# Mutations in a nanobody modelled against a Marinomonas DUF6932 protein

The target was a DUF6932 family protein from Marinomonas, possibly a single domain of it.

Target sequence: MSQKETFEPLYNGGFHVKTLGQIKSELVDAFPLSQTRLILFNKFSLFLDHLINKLHVKPDTIWIDGSYTTVKENPADIDILVVFDKDSANAMSQNNQKDLKQLIANKGFSSLYSCDVYWVSKGDQEMMSYWRGWYGFDRKDNAKGIIKLTMEEPV

The binder was a 119-residue nanobody, numbered sequentially along its chain rather than by an antibody scheme.

Starting sequence: QVQLAETGGGLVQPGGARTLSCAASESVDDFQITGWYRQAPGKPRELVAEIRIGGSERYGDSLKGRFTISRDNAANTVNLQMNNLAPEDTALYYCNAIIFIDLSTYLYWGQGTQVTVSS

Modelled complex:
Amino acid sequence: MSQKETFEPLYNGGFHVKTLGQIKSELVDAFPLSQTRLILFNKFSLFLDHLINKLHVKPDTIWIDGSYTTVKENPADIDILVVFDKDSANAMSQNNQKDLKQLIANKGFSSLYSCDVYWVSKGDQEMMSYWRGWYGFDRKDNAKGIIKLTMEEPV
Amino acid sequence: QVQLAETGGGLVQPGGARTLSCAASESVDDFQITGWYRQAPGKPRELVAEIRIGGSERYGDSLKGRFTISRDNAANTVNLQMNNLAPEDTALYYCNAIIFIDLSTYLYWGQGTQVTVSS
């Protein structure tokens, strides 16, 4: 069966708040020989535009993890956790709510954007702790940094 | 509303192998996470293995690479292959599933299946 390789994380344990510009600089521009990182970054940007600007989802936070945040030269996808706010979802139009539910159920974001997208409800502290355990440590229980996306510009 | 049913337990000789299956009433493709846990008498329940929808796997610390989790979409099961079993592996084995549906997270457990490794 498949043998899981472990690649060194790019970031020390804990949360690392990054803008899209910082993610491009550190995860794309820093890998000039990569055949996948720029393509994945562009698809991730389209995913964000679809989620935020077209469907008007207002996530509480978005975490980025997986091999994309390691020294792996050619990751195949980007692992994403969306912390979903139900109150913000109830404010969306009924058509956008229906489209979101359908995209989640049909794995449409993975199909369209090469993003492995996972969802957790805001306020579910047990599930948030669970996902921090998944993303914050590698298979050998070593601490591994998690990127927290921010749309704010750096100072 | 999701029902999970474990099969494949029973008595096993030391050094033996066994596959546990978790059959689901919903498509296993709909689960964000599916996993196996175990509980021996007098001990807390512990993680054995988990698999995420994207295929990433996580294993409990004490298993030393002897166990493998997999999804079988054709059979609609999540399976745990256990090799080189020892008396310390004697436990009640549970599967669970986490699903995100209707914009909410739900957690379901099976009833469990007993694995007993004779000494």

The target's site combined strand residues, including D79, F84 and D116 through S121, with helical residues such as L100, K101, I104, M127, Y130, W131 and W134. Loops contributed K107, R139 and D141. All structures and effects on binding described here were computed, and none was measured.

## Round 1: Q32→V and I98→T

Together, Q32→V in CDR1 and I98→T in CDR3 were predicted to impair binding severely. Q32 had rested on target Y118 and hydrogen-bonded to the backbone of target W119, while I98 had lain against target M127. Valine cannot make that side-chain bond and threonine offers less nonpolar surface, but the mutant could not be placed reliably, and neither mutation could be singled out. The starting design remained the running best.

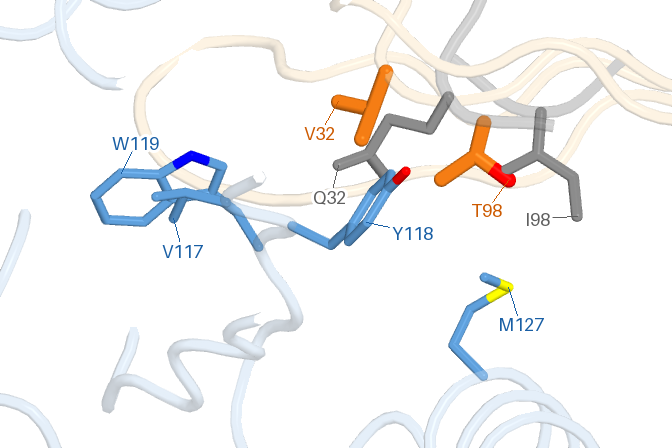
Q32→V and I98→T near target Y118, W119 and M127, with old side chains in gray, new ones in orange and target residues in blue. The close-ups each come from a single predicted structure, whose polar contacts are dashed; a bond that most other predictions lack is treated as absent in the text.

## Round 2: L103→F

L103→F in CDR3 was predicted to improve binding. Leucine had sat against target F84, L100 and K101. Phenylalanine kept these contacts, reached target A89 and Q97, and formed a backbone hydrogen bond to target S121. The larger ring probably filled this largely nonpolar pocket more completely. The mutation was carried forward.

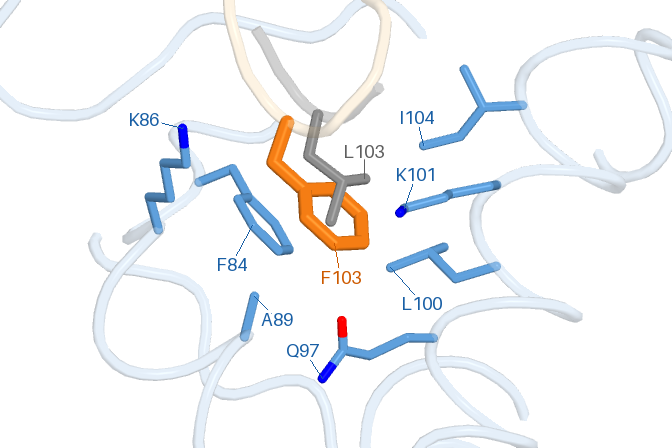
L103→F among target F84, A89, Q97, L100 and K101.

## Round 3: Y59→R

Predicted binding was essentially unchanged by Y59→R in CDR2. Tyrosine had made no consistent contact, whereas arginine brought a positive charge near the like-charged target R139. Binder G54 also lost its backbone hydrogen bond to target Y118. Neither apparent drawback had a clear cost, and the mutation was not retained.

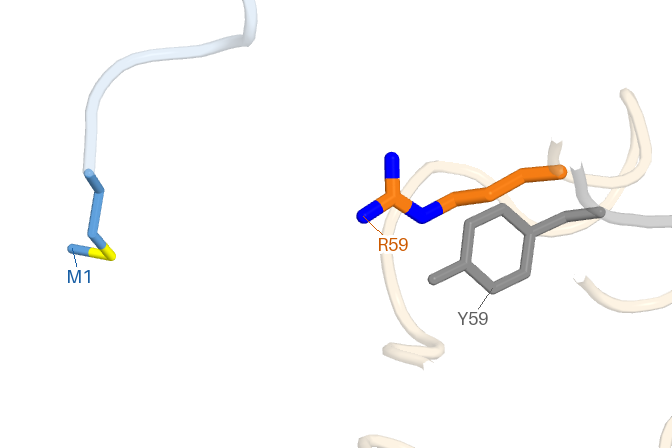
Y59→R shown with target M1.

## Round 4: F103→V

A large impairment of binding was predicted for F103→V. Phenylalanine had spanned target F84, A89, L100 and K101, but with valine no dependable binding arrangement emerged. A short, branched side chain probably could not reach as far into the pocket as leucine or phenylalanine. F103 stayed in the running best.

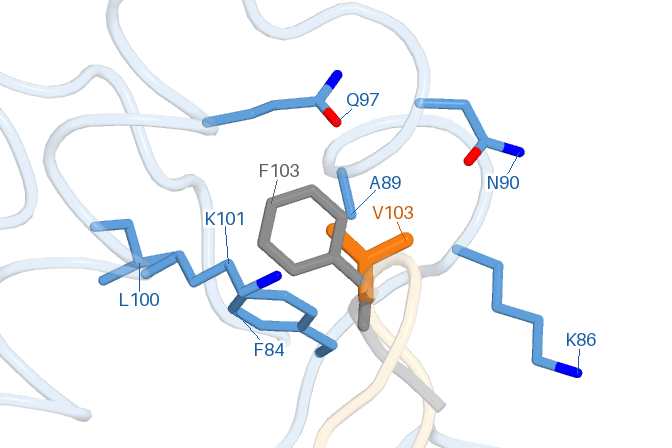
F103→V beside target F84, A89, L100 and K101.

## Round 5: I53→S

I53→S in CDR2 was predicted to improve binding greatly. Isoleucine had pressed against target K107 and Y118, while serine only grazed these residues and D116. Binder R52 gained a salt bridge to target D116, and binder D30 a backbone hydrogen bond to target K107, although binder E50 and F100 lost contact with target W134 and F84, respectively. Removing bulk may have let the loop settle more favorably. This design became the running best.

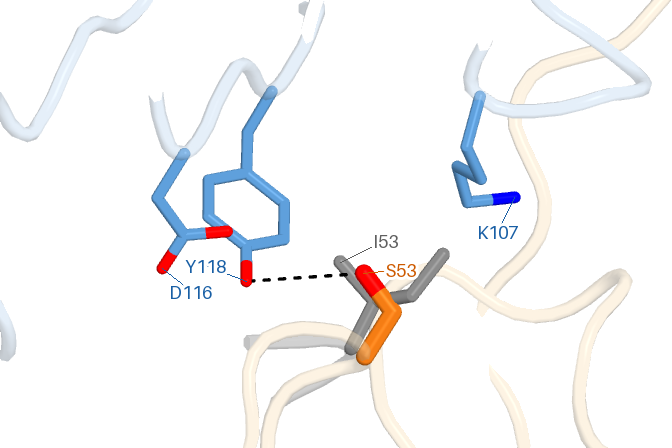
I53→S next to target K107, D116 and Y118.

## Round 6: G54→A

The neighboring CDR2 mutation, G54→A, was predicted to impair binding. Alanine preserved the backbone hydrogen bond to target Y118 and added contact with target D116. Binder E50 gained a hydrogen bond to target W134, but the two bonds acquired in round 5 disappeared. Even a methyl group may have crowded the loop against the strand, and glycine was kept.

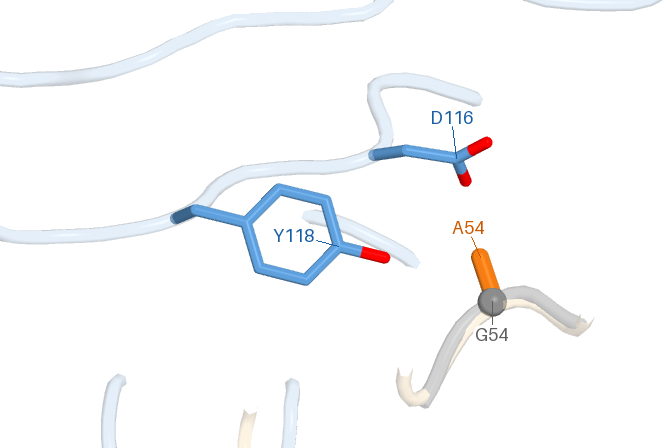
G54→A alongside target D116 and Y118.

## Round 7: F31→Y and T105→Y

Combining F31→Y in CDR1 with T105→Y in CDR3 was predicted to impair binding. Position 31 lost its marginal contact with target K107. Threonine 105 had lain against target M127, and tyrosine extended to target W119 and W131, hydrogen-bonding to both. Meanwhile, binder Q32 lost its bond to the target W119 backbone, and binder D29 and D30 lost theirs to target K107. The new ring may have displaced CDR1, though the two mutations were not separated. Both were dropped.

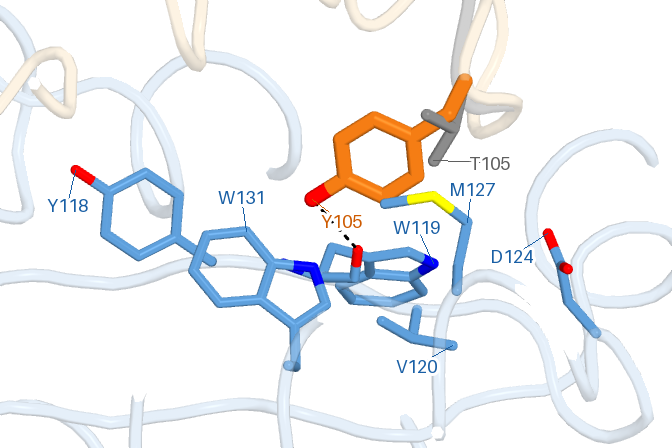
T105→Y near target W119, M127 and W131.

## Round 8: R52→K and I99→A

Binding was predicted to improve with R52→K in CDR2 and I99→A in CDR3. Arginine had formed salt bridges to target D79 and D116 and lain against Y118, W131 and W134. Lysine kept only the D79 bridge and the Y118 and W134 contacts, and binder D30 lost its bond to target K107. Neither residue at position 99 touched the target consistently. The contacts did not explain the gain, which belonged to the pair. Both mutations entered the running best.

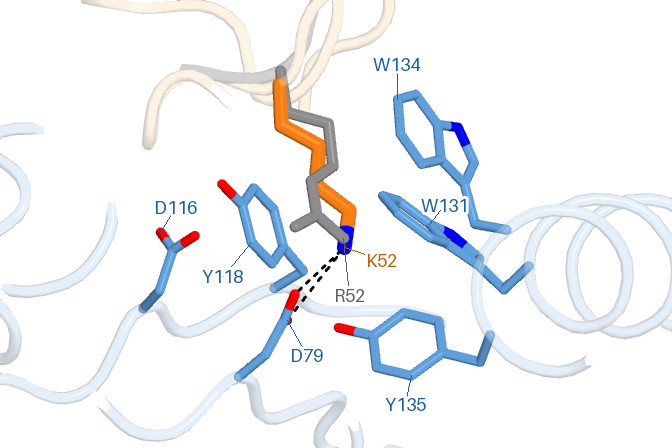
R52→K among target D79, D116, Y118, W131 and W134.

## Round 9: Q32→L

Q32→L was predicted to impair binding and was not retained. Leucine still touched target Y118 but lost both the packing against target W119 and the hydrogen bond to its backbone. Renewed contact between binder F100 and target F84 did not compensate. The strand's backbone apparently needed a polar partner, consistent with the outcome for valine in round 1.

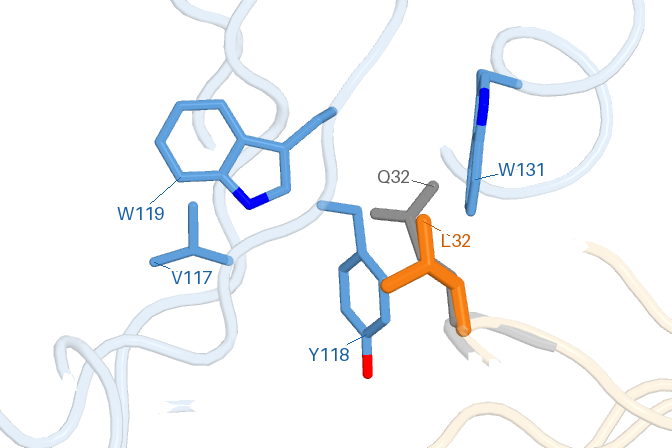
Q32→L beside target Y118 and W119.

## Round 10: F31→D and R58→V

For F31→D in CDR1 with R58→V in CDR2, the prediction was severely impaired binding. Like phenylalanine, aspartate only brushed the target around K107, and valine maintained arginine's contact with target W134. Binder D61 even moved away from the like-charged target D141. These contacts accounted poorly for so large a loss, and the cause could not be assigned to either mutation. The running best was unchanged.

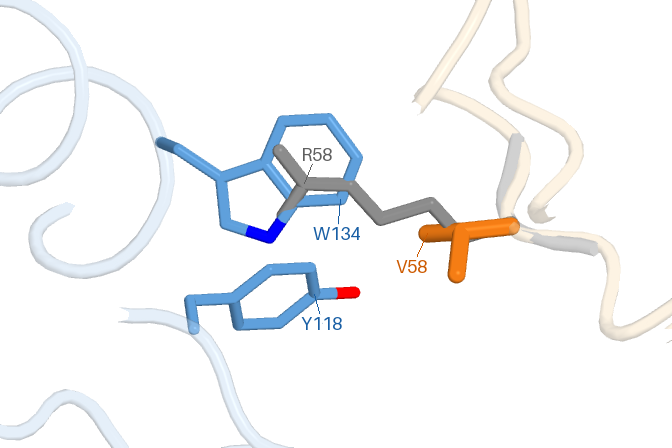
R58→V near target Y118 and W134, with the old binder superimposed on the new pose.

## Round 11: F100→V

Shortening a CDR3 side chain with F100→V was predicted to impair binding. Valine still met target I104 and W119 but no longer reached V120. Binder F103 lost its backbone hydrogen bond to target S121, despite gaining contacts with target Q97 and I104. The ring at position 100 probably covered this nonpolar patch better and helped position the loop, and it was kept.

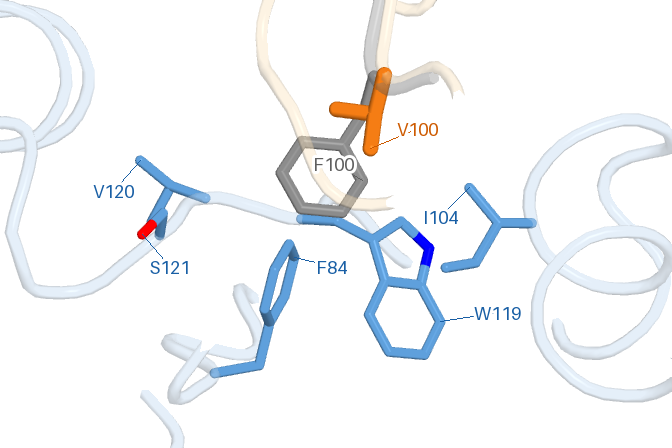
F100→V near target I104, W119, V120 and S121.

## Round 12: L107→I

L107→I in CDR3 left predicted binding about the same. Both isomers lay against target M127, suggesting that this contact tolerated a change in branching. Leucine was retained.

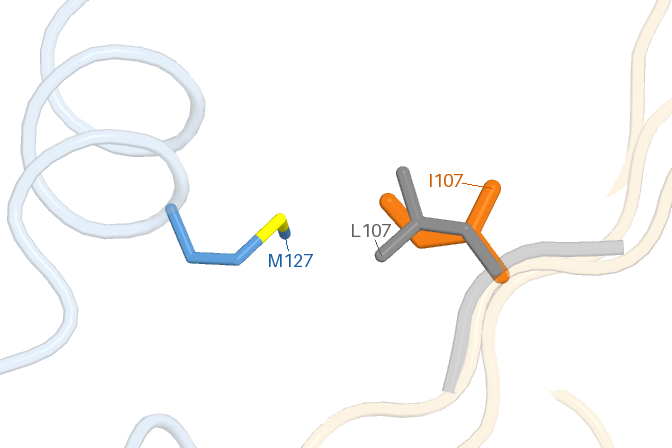
L107→I against target M127.

## Round 13: I51→L and S53→A

No appreciable change in binding was predicted for the CDR2 pair I51→L and S53→A. Position 51 lost a faint contact with target W134. Serine 53 had skimmed target K107 and Y118, and alanine formed a backbone hydrogen bond to the latter. Small size, more than the hydroxyl, therefore seemed to underlie the gain in round 5, although alanine was not tested alone. Neither mutation was adopted.

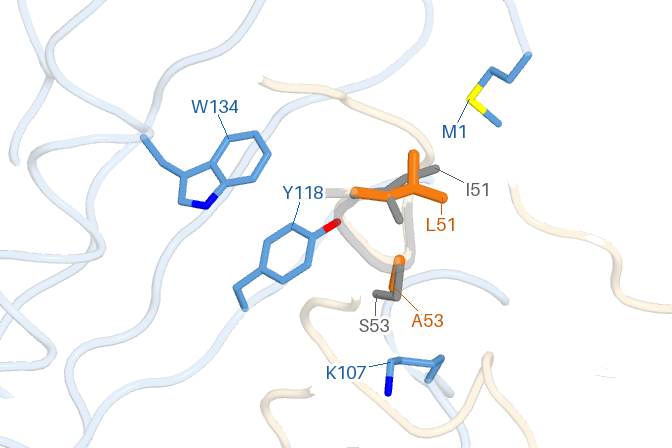
I51→L and S53→A with target K107, Y118 and W134.

## Round 14: I33→V

I33→V in CDR1 had little effect on predicted binding. Isoleucine had touched target Y130, W131 and W134, whereas valine reached only W131. Full coverage of these rings was apparently dispensable, but the running best kept isoleucine.

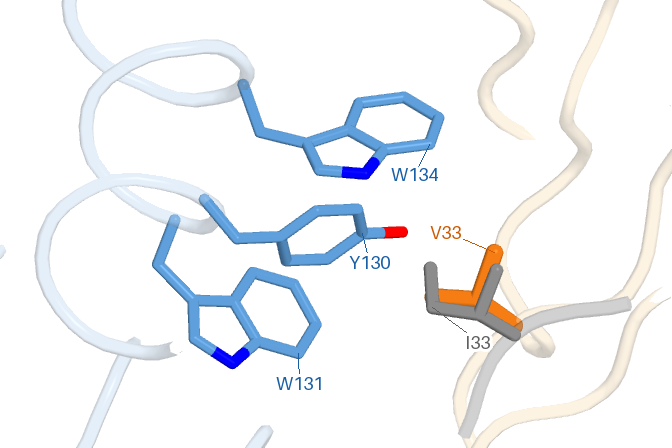
I33→V facing target Y130, W131 and W134.

## Round 15: F103→W

With F103→W, binding was predicted to stay much the same. Tryptophan preserved phenylalanine's contacts, including the backbone hydrogen bond to target S121, and added target K86 and Q97. The pocket seemed to accept a larger ring without rewarding it, and phenylalanine was retained.

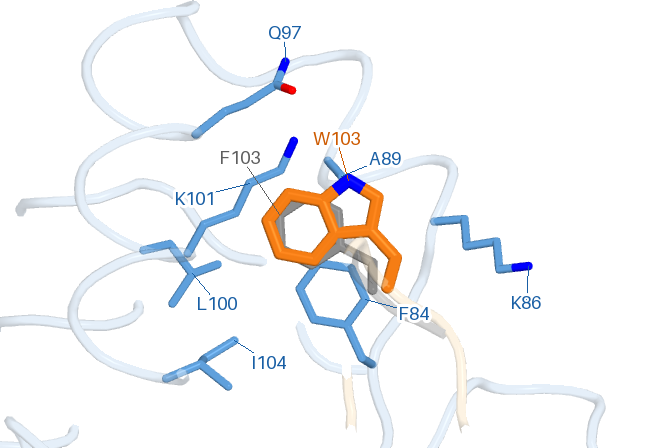
F103→W among target F84, K86, A89, Q97, L100 and K101.

## Round 16: I33→P

I33→P was predicted to impair binding and was discarded. Proline touched the same target Y130, W131 and W134 as isoleucine, so the contacts did not explain the loss. Because valine had been tolerated with fewer contacts, proline's constrained backbone or missing amide hydrogen was a plausible cause.

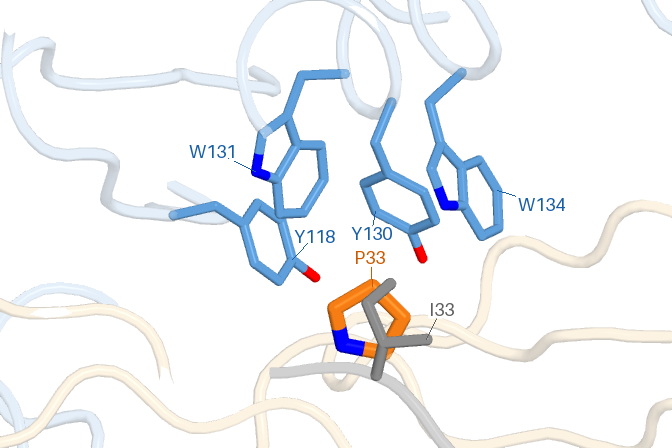
I33→P against target Y130, W131 and W134.

## The resulting design

The best design overall came from round 8 and carried R52→K, I53→S, I99→A and L103→F. Its interface was modelled with confidence, and its predicted binding was greatly improved over the start.

Final sequence: QVQLAETGGGLVQPGGARTLSCAASESVDDFQITGWYRQAPGKPRELVAEIKSGGSERYGDSLKGRFTISRDNAANTVNLQMNNLAPEDTALYYCNAIAFIDFSTYLYWGQGTQVTVSS

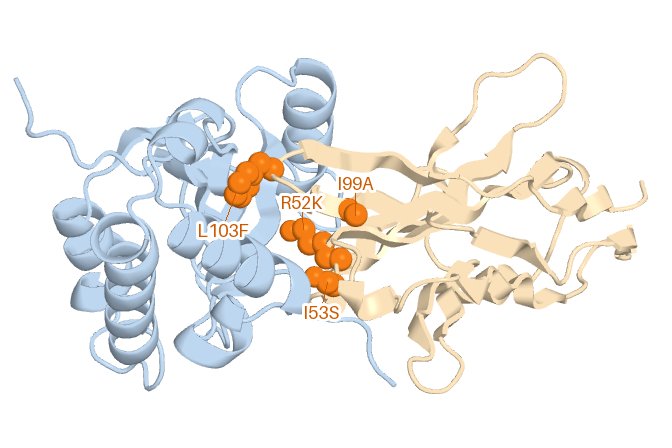
The whole final complex, with the target in pale blue, the binder in pale orange and side chains differing from the start as orange spheres.

## What the predictions favored

In CDR3, the predictions favored an aromatic residue at binder position 103, either phenylalanine or tryptophan, in the pocket formed by target F84, A89, L100 and K101. They also favored phenylalanine at binder 100 against target I104, W119 and V120. Valine was disfavored at both. Binder I98, T105 and L107 covered target M127, and binder D102 paired with target K101.

Along the target's strand, the preference was for glutamine at binder 32, bonding to the W119 backbone, a small residue at 53 and glycine at 54 beside target Y118. Both basic residues tried at binder 52 paired with target D79. Lysine there, together with alanine at 99, gave the better prediction. Against the target's aromatic helix face, binder 33 accepted isoleucine or valine.

The changes to avoid were leucine at binder 32, bulk at 53, even a methyl at 54, and proline at 33. Mutations at 31, 58, 98 and 105 fared poorly only in pairs, leaving their individual effects unresolved. Overall, the predictions favored aromatic packing by CDR3 and a compact CDR2 tip, and extra contacts alone were no guarantee of improvement.